Mutating a minibinder against a 4-nitrophenol monooxygenase reductase

The target is the reductase component of 4-nitrophenol 4-monooxygenase/4-nitrocatechol 2-monooxygenase from Actinomycetes.

Target sequence: MVDEQAFRDLMAGVCAPVTIVTTSADGPHGTTVSAFASLSLRPPMVTVALDRSSGLLARILRTGRFGVNILGSGQAETALAFARRGDRFASVAWYTDQGLPRLAEAPGFLACDLARPVDGGDHLLLLGTVRAVRSRTAAPLVYGNRIFGTHSGFADRPRRPIDDLISACSR

Starting minibinder: SVLERIEERIQSLLDKGWKEANDDDENVTILYHLKKNSYIDFIKSKDSVTVVIIDLDKGRVVSREKYEIN

Predicted starting complex, target first:
């Protein structure tokens, strides 16, 4: 039997992209998701994992469609807002693209048809067929060790993780 | 009333092992069942309740029924 705390501690250190997964069901709905990956090129497909208890998941199962808004490094507040309860869309600029909510400031967006939900324990893994891609070059938002950051090739300054971490903790 | 019958149905499903999903919309109740691999959505509007049943083994909506309140 795997120790749950050891598993959580290891996974907290694994860097992940930060997205807002959305759908439209009597208005916009969205949730912060870091369990996102590309899956296939032919056809173009992605995966997202959502907790079975998620209201967004239930809506996507009903609508058969979802958007993936890939966040940029300046959007940590947006990521936090969509991870909490409340009126998430009131605090961000957004519009409808391909019938799906798209965050105006997100540098990446995928419009997806739900191809198949797959069992993943306490989650469902959603396979999405990509119908539209919107992108611009930007530093990505990355989450790891409970810290938001970006890819080292996009950093505003050279990072020395030990020095930066020590400075953050001392403040 | 329709709303009372819907509430009784929801409670009956909870008693049979269905769970309520986390959602902020007070007009929507979403129930799911791990073993039945299914969702049931109760969507209240001004004058109706729509009940949508989703069977994940079939990967689709299998039932959509509308109940008028007035």
């Amino acid at each position: 039997m795997v120790d749950e705390q050891a598993f959580r501690d290891l996974m907290a250190g694994v860097c992940a992209p930060v997205t807002i997964v959305t759908t439209s069901a009597d208005g916009p709905h969205g949730t912060t998701v870091s369990a996102f990956a590309s899956l296939s090129l032919r056809p173009p497909m992605v995966t997202v994992a959502l907790d079975r208890s998620s209201g967004l998941l239930a809506r996507i199962l009903r609508t058969g469609r979802f958007g993936v808004n890939i966040l940029g490094s300046g959007q940590a507040e947006t990521a936090l807002a969509f991870a909490r309860r409340g009126d998430r869309f009131a605090s961000v600029a957004w519009y409808t693209d391909q019938g799906l909510p798209r965050l105006a400031e997100a540098p990446g967006f995928l419009a997806c048809d739900l191809a198949r939900p797959v069992d993943g324990g306490d989650h469902l893994l959603l396979l999405g067929t990509v119908r539209a891609v919107r992108s611009r070059t930007a530093a990505p938002l990355v989450y790891g060790n409970r810290i938001f950051g970006t890819h080292s090739g996009f950093a505003d300054r050279p990072r020395r993780p030990i020095d930066d971490l020590i400075s953050a903790c001392s403040r | 009333s329709v709303l009372e019958r819907i509430e009784e149905r929801i409670q009956s499903l909870l008693d049979k092992g269905w769970k309520e999903a986390n959602d902020d919309d007070e007009n929507v109740t979403i129930l799911y069942h791990l073993k039945k691999n299914s969702y049931i959505d109760f969507i209240k509007s001004k004058d109706s309740v729509t009940v949508v049943i989703i069977d994940l083994d079939k990967g689709r909506v299998v039932s959509r029924e509308k109940y008028e309140i007035n």

Nothing here is measured in a laboratory: all structures and all effects on binding are computed predictions.

Candidate 1. What does L34D do to the starting design? Result: The mutation is predicted to be harmless but brings no gain, so the start remains the best design so far. Leu34, in a binder loop, rests against the target's Arg52, whereas Asp34 only grazes it. The opposite charges form no salt bridge, and the leucine's contact appears dispensable.

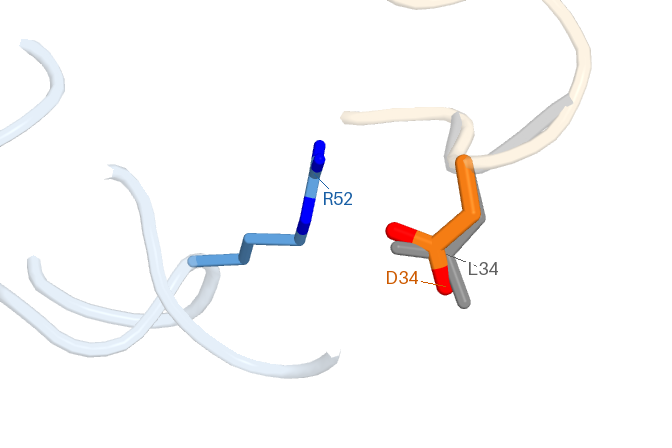
L34D beside the target's Arg52, with the old side chain gray, the new one orange and target residues blue, as in all the close-ups. Each close-up shows one of several predicted models, with close polar atoms joined by dashes; the text counts only contacts that most of the models share.

Candidate 2. How does D23R+Y39I fare? Result: It is far inferior by the score and is dropped. The binder's Asp23 loop residue lies against the target's Gly55 and forms a salt bridge with Arg59; Arg23 holds no lasting contact. On binder strand 2, Tyr39 hydrogen-bonds to the target's Arg52 backbone and packs against Ala58 and Leu61, while Ile39 keeps only Leu61. The binder also docks differently. Reversing a charge and losing the tyrosine's hydroxyl and ring could both contribute.

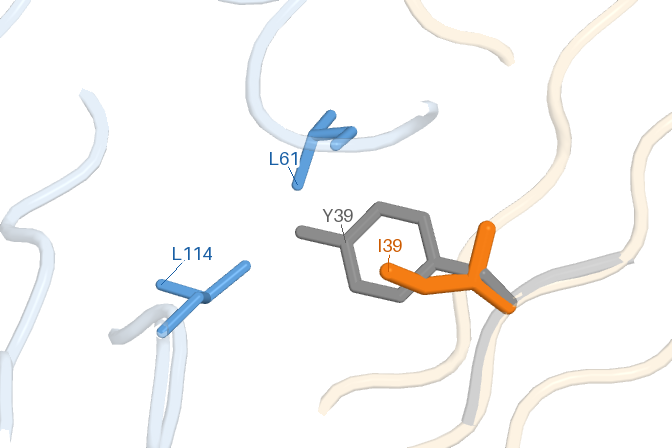
Y39I with the target's Leu61 and Leu114, the old binder overlaid on the new pose.

Candidate 3. What comes of N22D+N37R? Result: The predicted effect is positive, and this becomes the best design so far. In the binder's loop, Asp22 keeps Asn22's backbone hydrogen bonds to the target's Ser53 and Gly55, trading a further bond to Ser53 for a salt bridge with Arg85. On strand 2, Asn37 hydrogen-bonds to the target's Arg52; Arg37 instead pairs with Asp119, despite lying near Arg52's like charge. Either new charge pair could explain the gain.

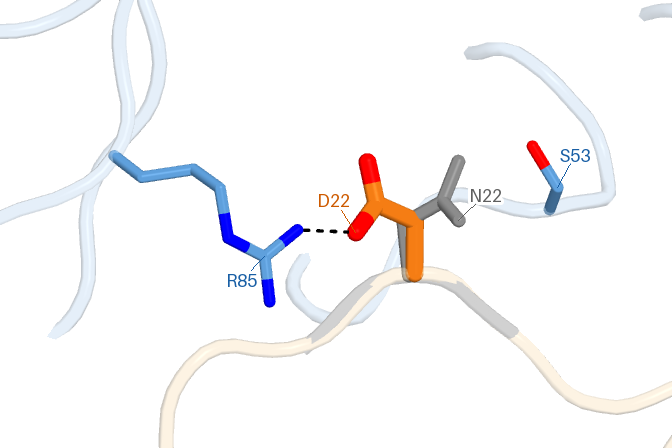
N22D with the target's Ser53 and Arg85.

Candidate 4. What happens with A21L+D23P? Result: The pair is predicted to be very harmful and is discarded. Before mutation, the binder's Ala21 sits against the target's Ser53, while Asp23 touches Gly55, pairs with Arg59 and makes a backbone hydrogen bond to Arg85. The mutant cannot be placed reliably, so its contacts are unknown. Leucine may crowd the loop, while proline removes a charge and restricts the backbone.

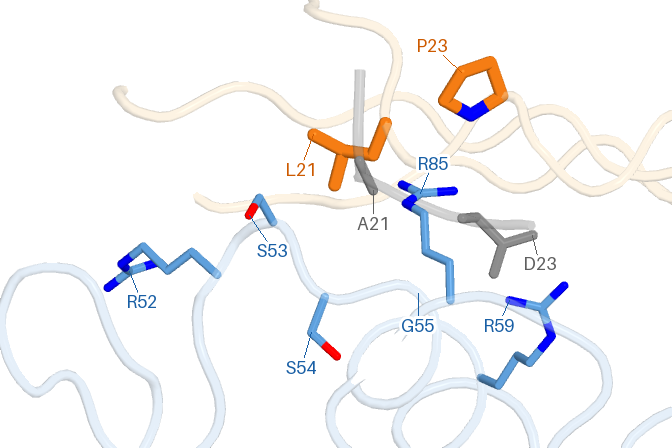
A21L+D23P with the target's Arg52, Ser53, Ser54, Gly55, Arg59 and Arg85.

Candidate 5. What is the effect of R37V? Result: The predicted effect is negative, so Arg37 stays. Short, uncharged Val37 makes no persistent contact with the target. The salt bridge to the target's Asp119 disappears, as does the contact between the binder's Ala21 and the target's Ser53. This suggests that reaching Asp119 is worth more than escaping the nearby positive charge of Arg52.

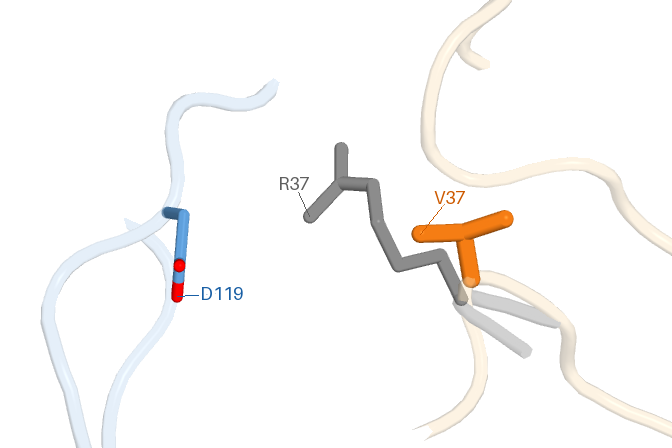
R37V with the target's Asp119.

Candidate 6. How does A21S+L34F compare? Result: By the score it is inferior to the best design so far, which stands. The binder's Phe34 packs against the target's Arg52 as leucine does, but Ser21 merely brushes Ser53, Ser54 and Gly55, losing alanine's firmer contact with Ser53. The binder's Asp22 gains a hydrogen bond to Ser53, while both it and Asp23 lose their bonds to the target's Arg85. A disturbed loop may be responsible, though neither mutation is tested alone.

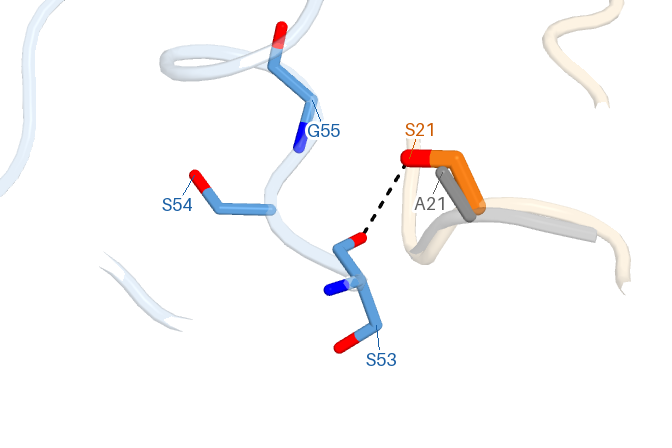
A21S with the target's Ser53, Ser54 and Gly55.

Candidate 7. What follows from D22W+G59Y? Result: Together they are predicted to be harmful, and neither is kept. The binder's Trp22 retains the backbone bonds to the target's Ser53 and Gly55, but leans on Arg85 without a salt bridge; Asp23 also loses its backbone bond to Arg85. On binder strand 4, Gly59 hardly reaches the target's Pro117, whereas Tyr59 packs against Pro117 and Arg116 and hydrogen-bonds to the latter. Added contact does not guarantee improvement: either bulky ring may strain its surroundings.

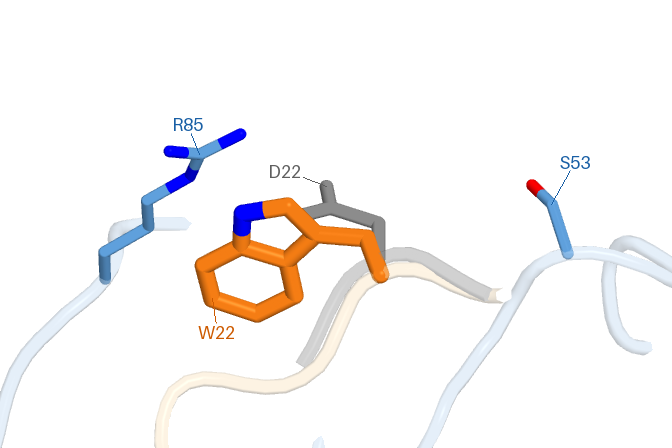
D22W with the target's Ser53 and Arg85.

Candidate 8. Where does D23R+R37K lead? Result: The predicted effect is negative, and the candidate is set aside. The binder's Lys37 preserves the salt bridge to the target's Asp119. Arg23, however, only skims the target's Arg85, giving up aspartate's contacts with Gly55, Arg59 and Arg85. Its binder neighbors change too: Asp22 loses its bond to Gly55, Asp24 loses its bond to Gly86, and Asp24 replaces Asp25 as a partner of the target's Arg59. A positive charge among target arginines is the likelier cause, though it is not isolated.

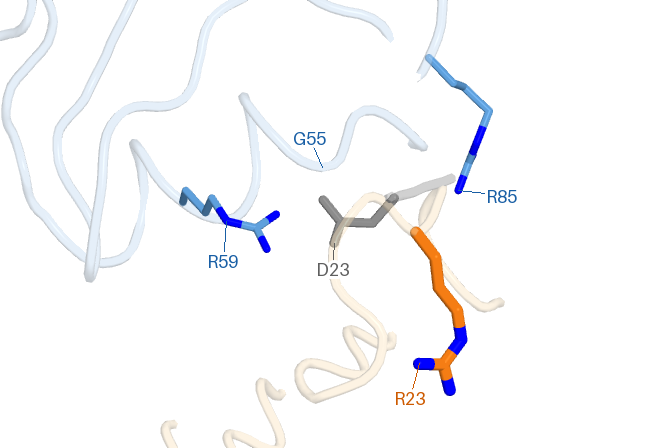
D23R with the target's Gly55, Arg59 and Arg85.

Candidate 9. What does D22K do? Result: It is predicted to be harmless, with no advantage, so Asp22 is retained. The binder's Lys22 keeps the backbone hydrogen bonds to the target's Ser53 and Gly55. Its bridge to Arg85 is gone, along with that between the binder's Asp25 and the target's Arg59. Position 22 therefore seems to contribute mainly through its backbone, which points to N37R as the likelier source of candidate 3's gain.

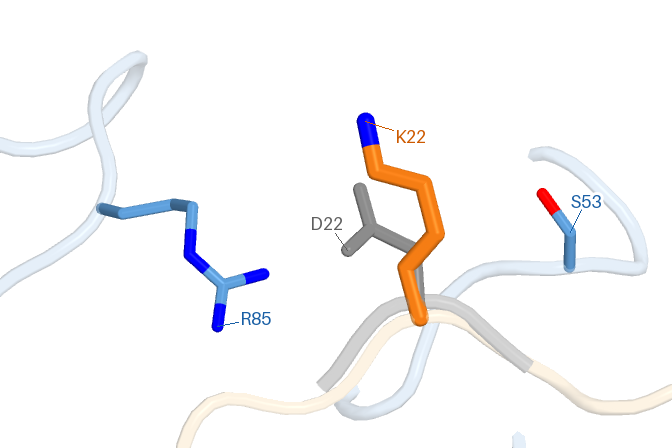
D22K with the target's Ser53 and Arg85.

Candidate 10. How does D24Q+Y39W turn out? Result: The predicted effect is strongly negative, and both are rejected. With no trustworthy pose, only the old contacts can be described. The binder's Asp24 lies against the target's Arg85 and hydrogen-bonds to the Gly86 backbone, while Tyr39 engages Arg52, Ala58 and Leu61. Glutamine removes a negative charge beside an arginine, and tryptophan is larger than tyrosine and lacks its hydroxyl. Either could upset the fit.

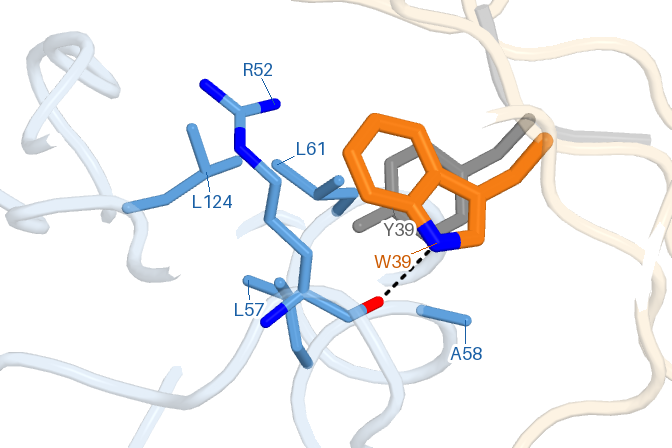
Y39W with the target's Arg52, Leu57, Ala58, Leu61 and Leu124.

Candidate 11. What about A21S+L56F? Result: This candidate is inferior by the score and is not carried forward. The binder's Ser21 replaces alanine's packing on the target's Ser53 with a hydrogen bond to its backbone. In another binder loop, Leu56 packs against the target's Leu61 and Leu124, but Phe56 contacts Arg52 instead. The binder's Tyr39 gains contact with Leu57, while Asp23 leaves Gly55 and Tyr32 leaves Arg52. Abandoning the target's leucines may be costly, but A21S, shared with candidate 6, is also suspect.

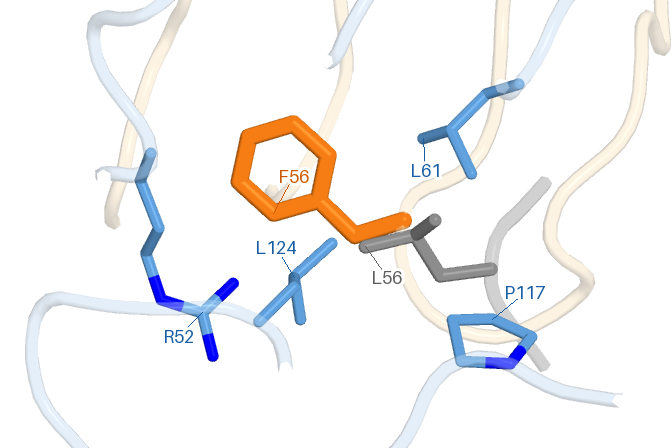
L56F with the target's Arg52, Leu61, Pro117 and Leu124.

Candidate 12. What is the outcome of Y32W? Result: The mutation is predicted to be helpful and joins N22D+N37R in the best design so far. On binder strand 1, Trp32 packs against the target's Arg52 and Ser53, just as Tyr32 does. The unchanged partners do not explain the gain. The broader indole ring may cover them better, and it is chemically well suited to lying against arginine.

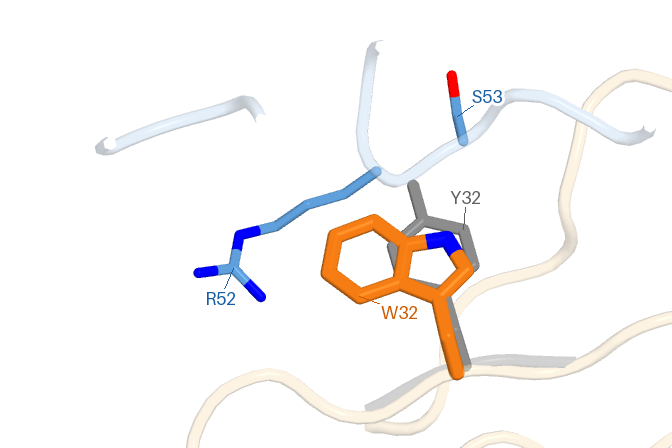
Y32W with the target's Arg52 and Ser53.

Candidate 13. How does Y39E perform? Result: The mutation is predicted to be severely harmful, so Tyr39 stays. No dependable pose emerges. The binder's tyrosine combines a hydrogen bond to the target's Arg52 backbone with packing on the helical residues Ala58 and Leu61. Glutamate would put a charge against that nonpolar surface. Together with the isoleucine and tryptophan candidates, this single mutation suggests that tyrosine's shape and hydroxyl are hard to replace.

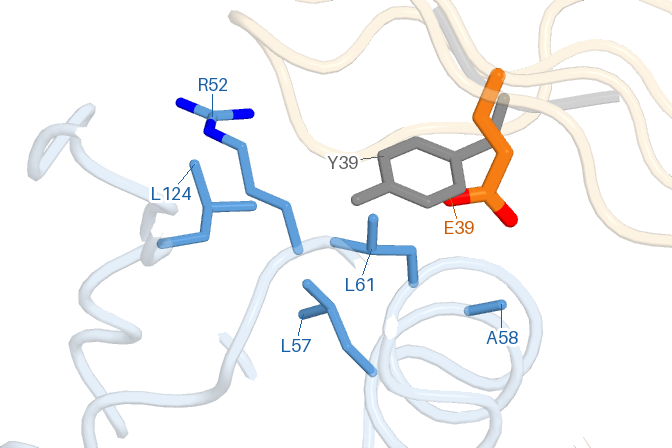
Y39E with the target's Arg52, Leu57, Ala58, Leu61 and Leu124.

Candidate 14. What does V28K bring? Result: By the score it is greatly inferior, and it is abandoned. Val28, on binder strand 1, is barely in contact with the target's Arg59. Lys28 brings a positive charge close to that arginine, and the binder's Asp25 loses its bridge to it. Candidate 9 loses the same bridge without penalty, so repulsion, or the loss of a strand-favoring valine, is the more plausible explanation.

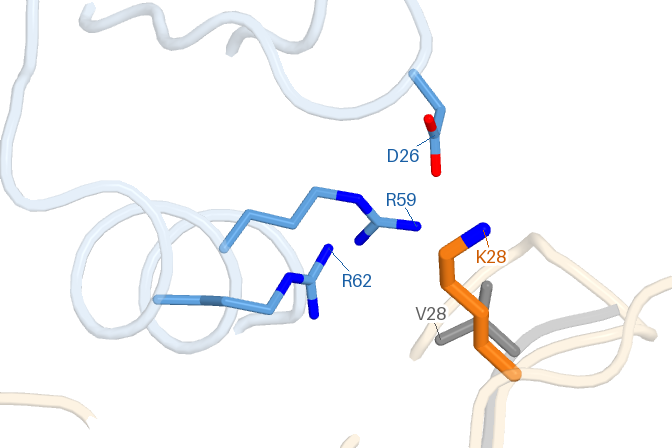
V28K with the target's Asp26, Arg59 and Arg62.

Candidate 15. What effect does E68P have? Result: The predicted effect is neutral, and the best design so far is unchanged. Neither Glu68 nor Pro68, on binder strand 4, keeps contact with the target. Proline often disrupts strands, but may be tolerated this close to the chain's end.

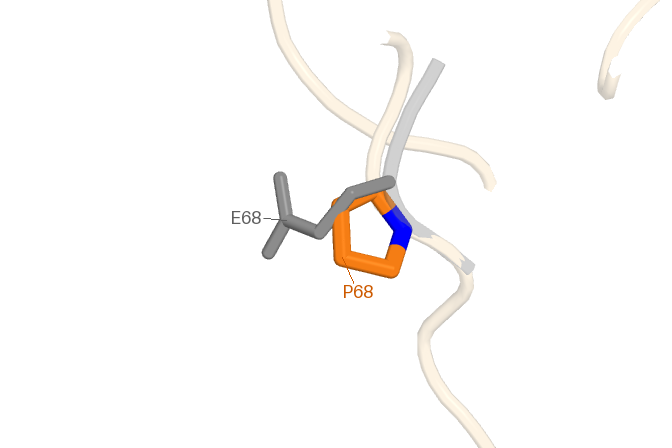
E68P, with no target residue near enough to be drawn.

The best design overall is candidate 12, which carries N22D+Y32W+N37R. It is superior to the start by the score, and its interface is predicted with confidence.

Final sequence: SVLERIEERIQSLLDKGWKEADDDDENVTILWHLKKRSYIDFIKSKDSVTVVIIDLDKGRVVSREKYEIN

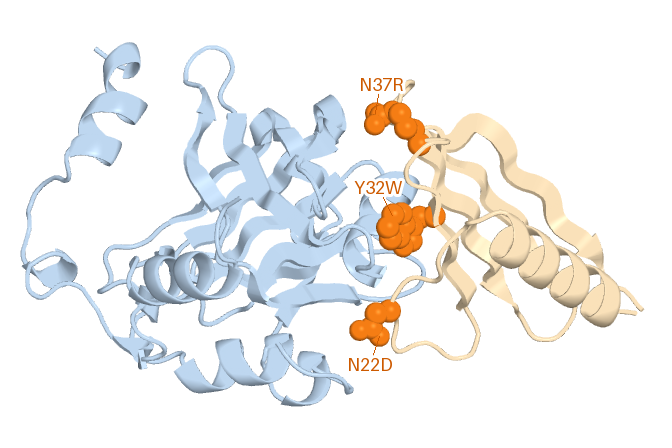
The whole final complex, with the target pale blue, the binder pale orange and side chains that differ from the start as orange spheres.

What does this target want from a binder? The predictions favor a nonpolar core with complementary charges around it. On the binder, they favor tyrosine at 39, bridging the target's Arg52 backbone and its helix, tryptophan at 32 against Arg52 and Ser53, and a long positive side chain at 37 to reach Asp119. The binder's Ile30, Ile43, Val52, Ile54 and Val61 pack along the target's Ala58, Leu61 and Arg62, and Asp41 pairs with Arg62, though none of these is varied here. Leucine at binder position 56 appears to suit the target's Leu61, Pro117 and Leu124.

In the binder's loop, the predictions favor a backbone at 22 that bonds to the target's Ser53 and Gly55, and aspartates at 23 to 25 facing Arg59 and Arg85. The case for Ala21, Asp23, Asp24 and Leu56 rests on paired mutations, and Asp25's bridge appears expendable. Binder positions 22, 34 and 68 each tolerate a very different residue. The predictions argue against replacing Tyr39, shortening Arg37 to valine, or placing a positive charge near the target's Arg59, at binder position 28 and probably at 23.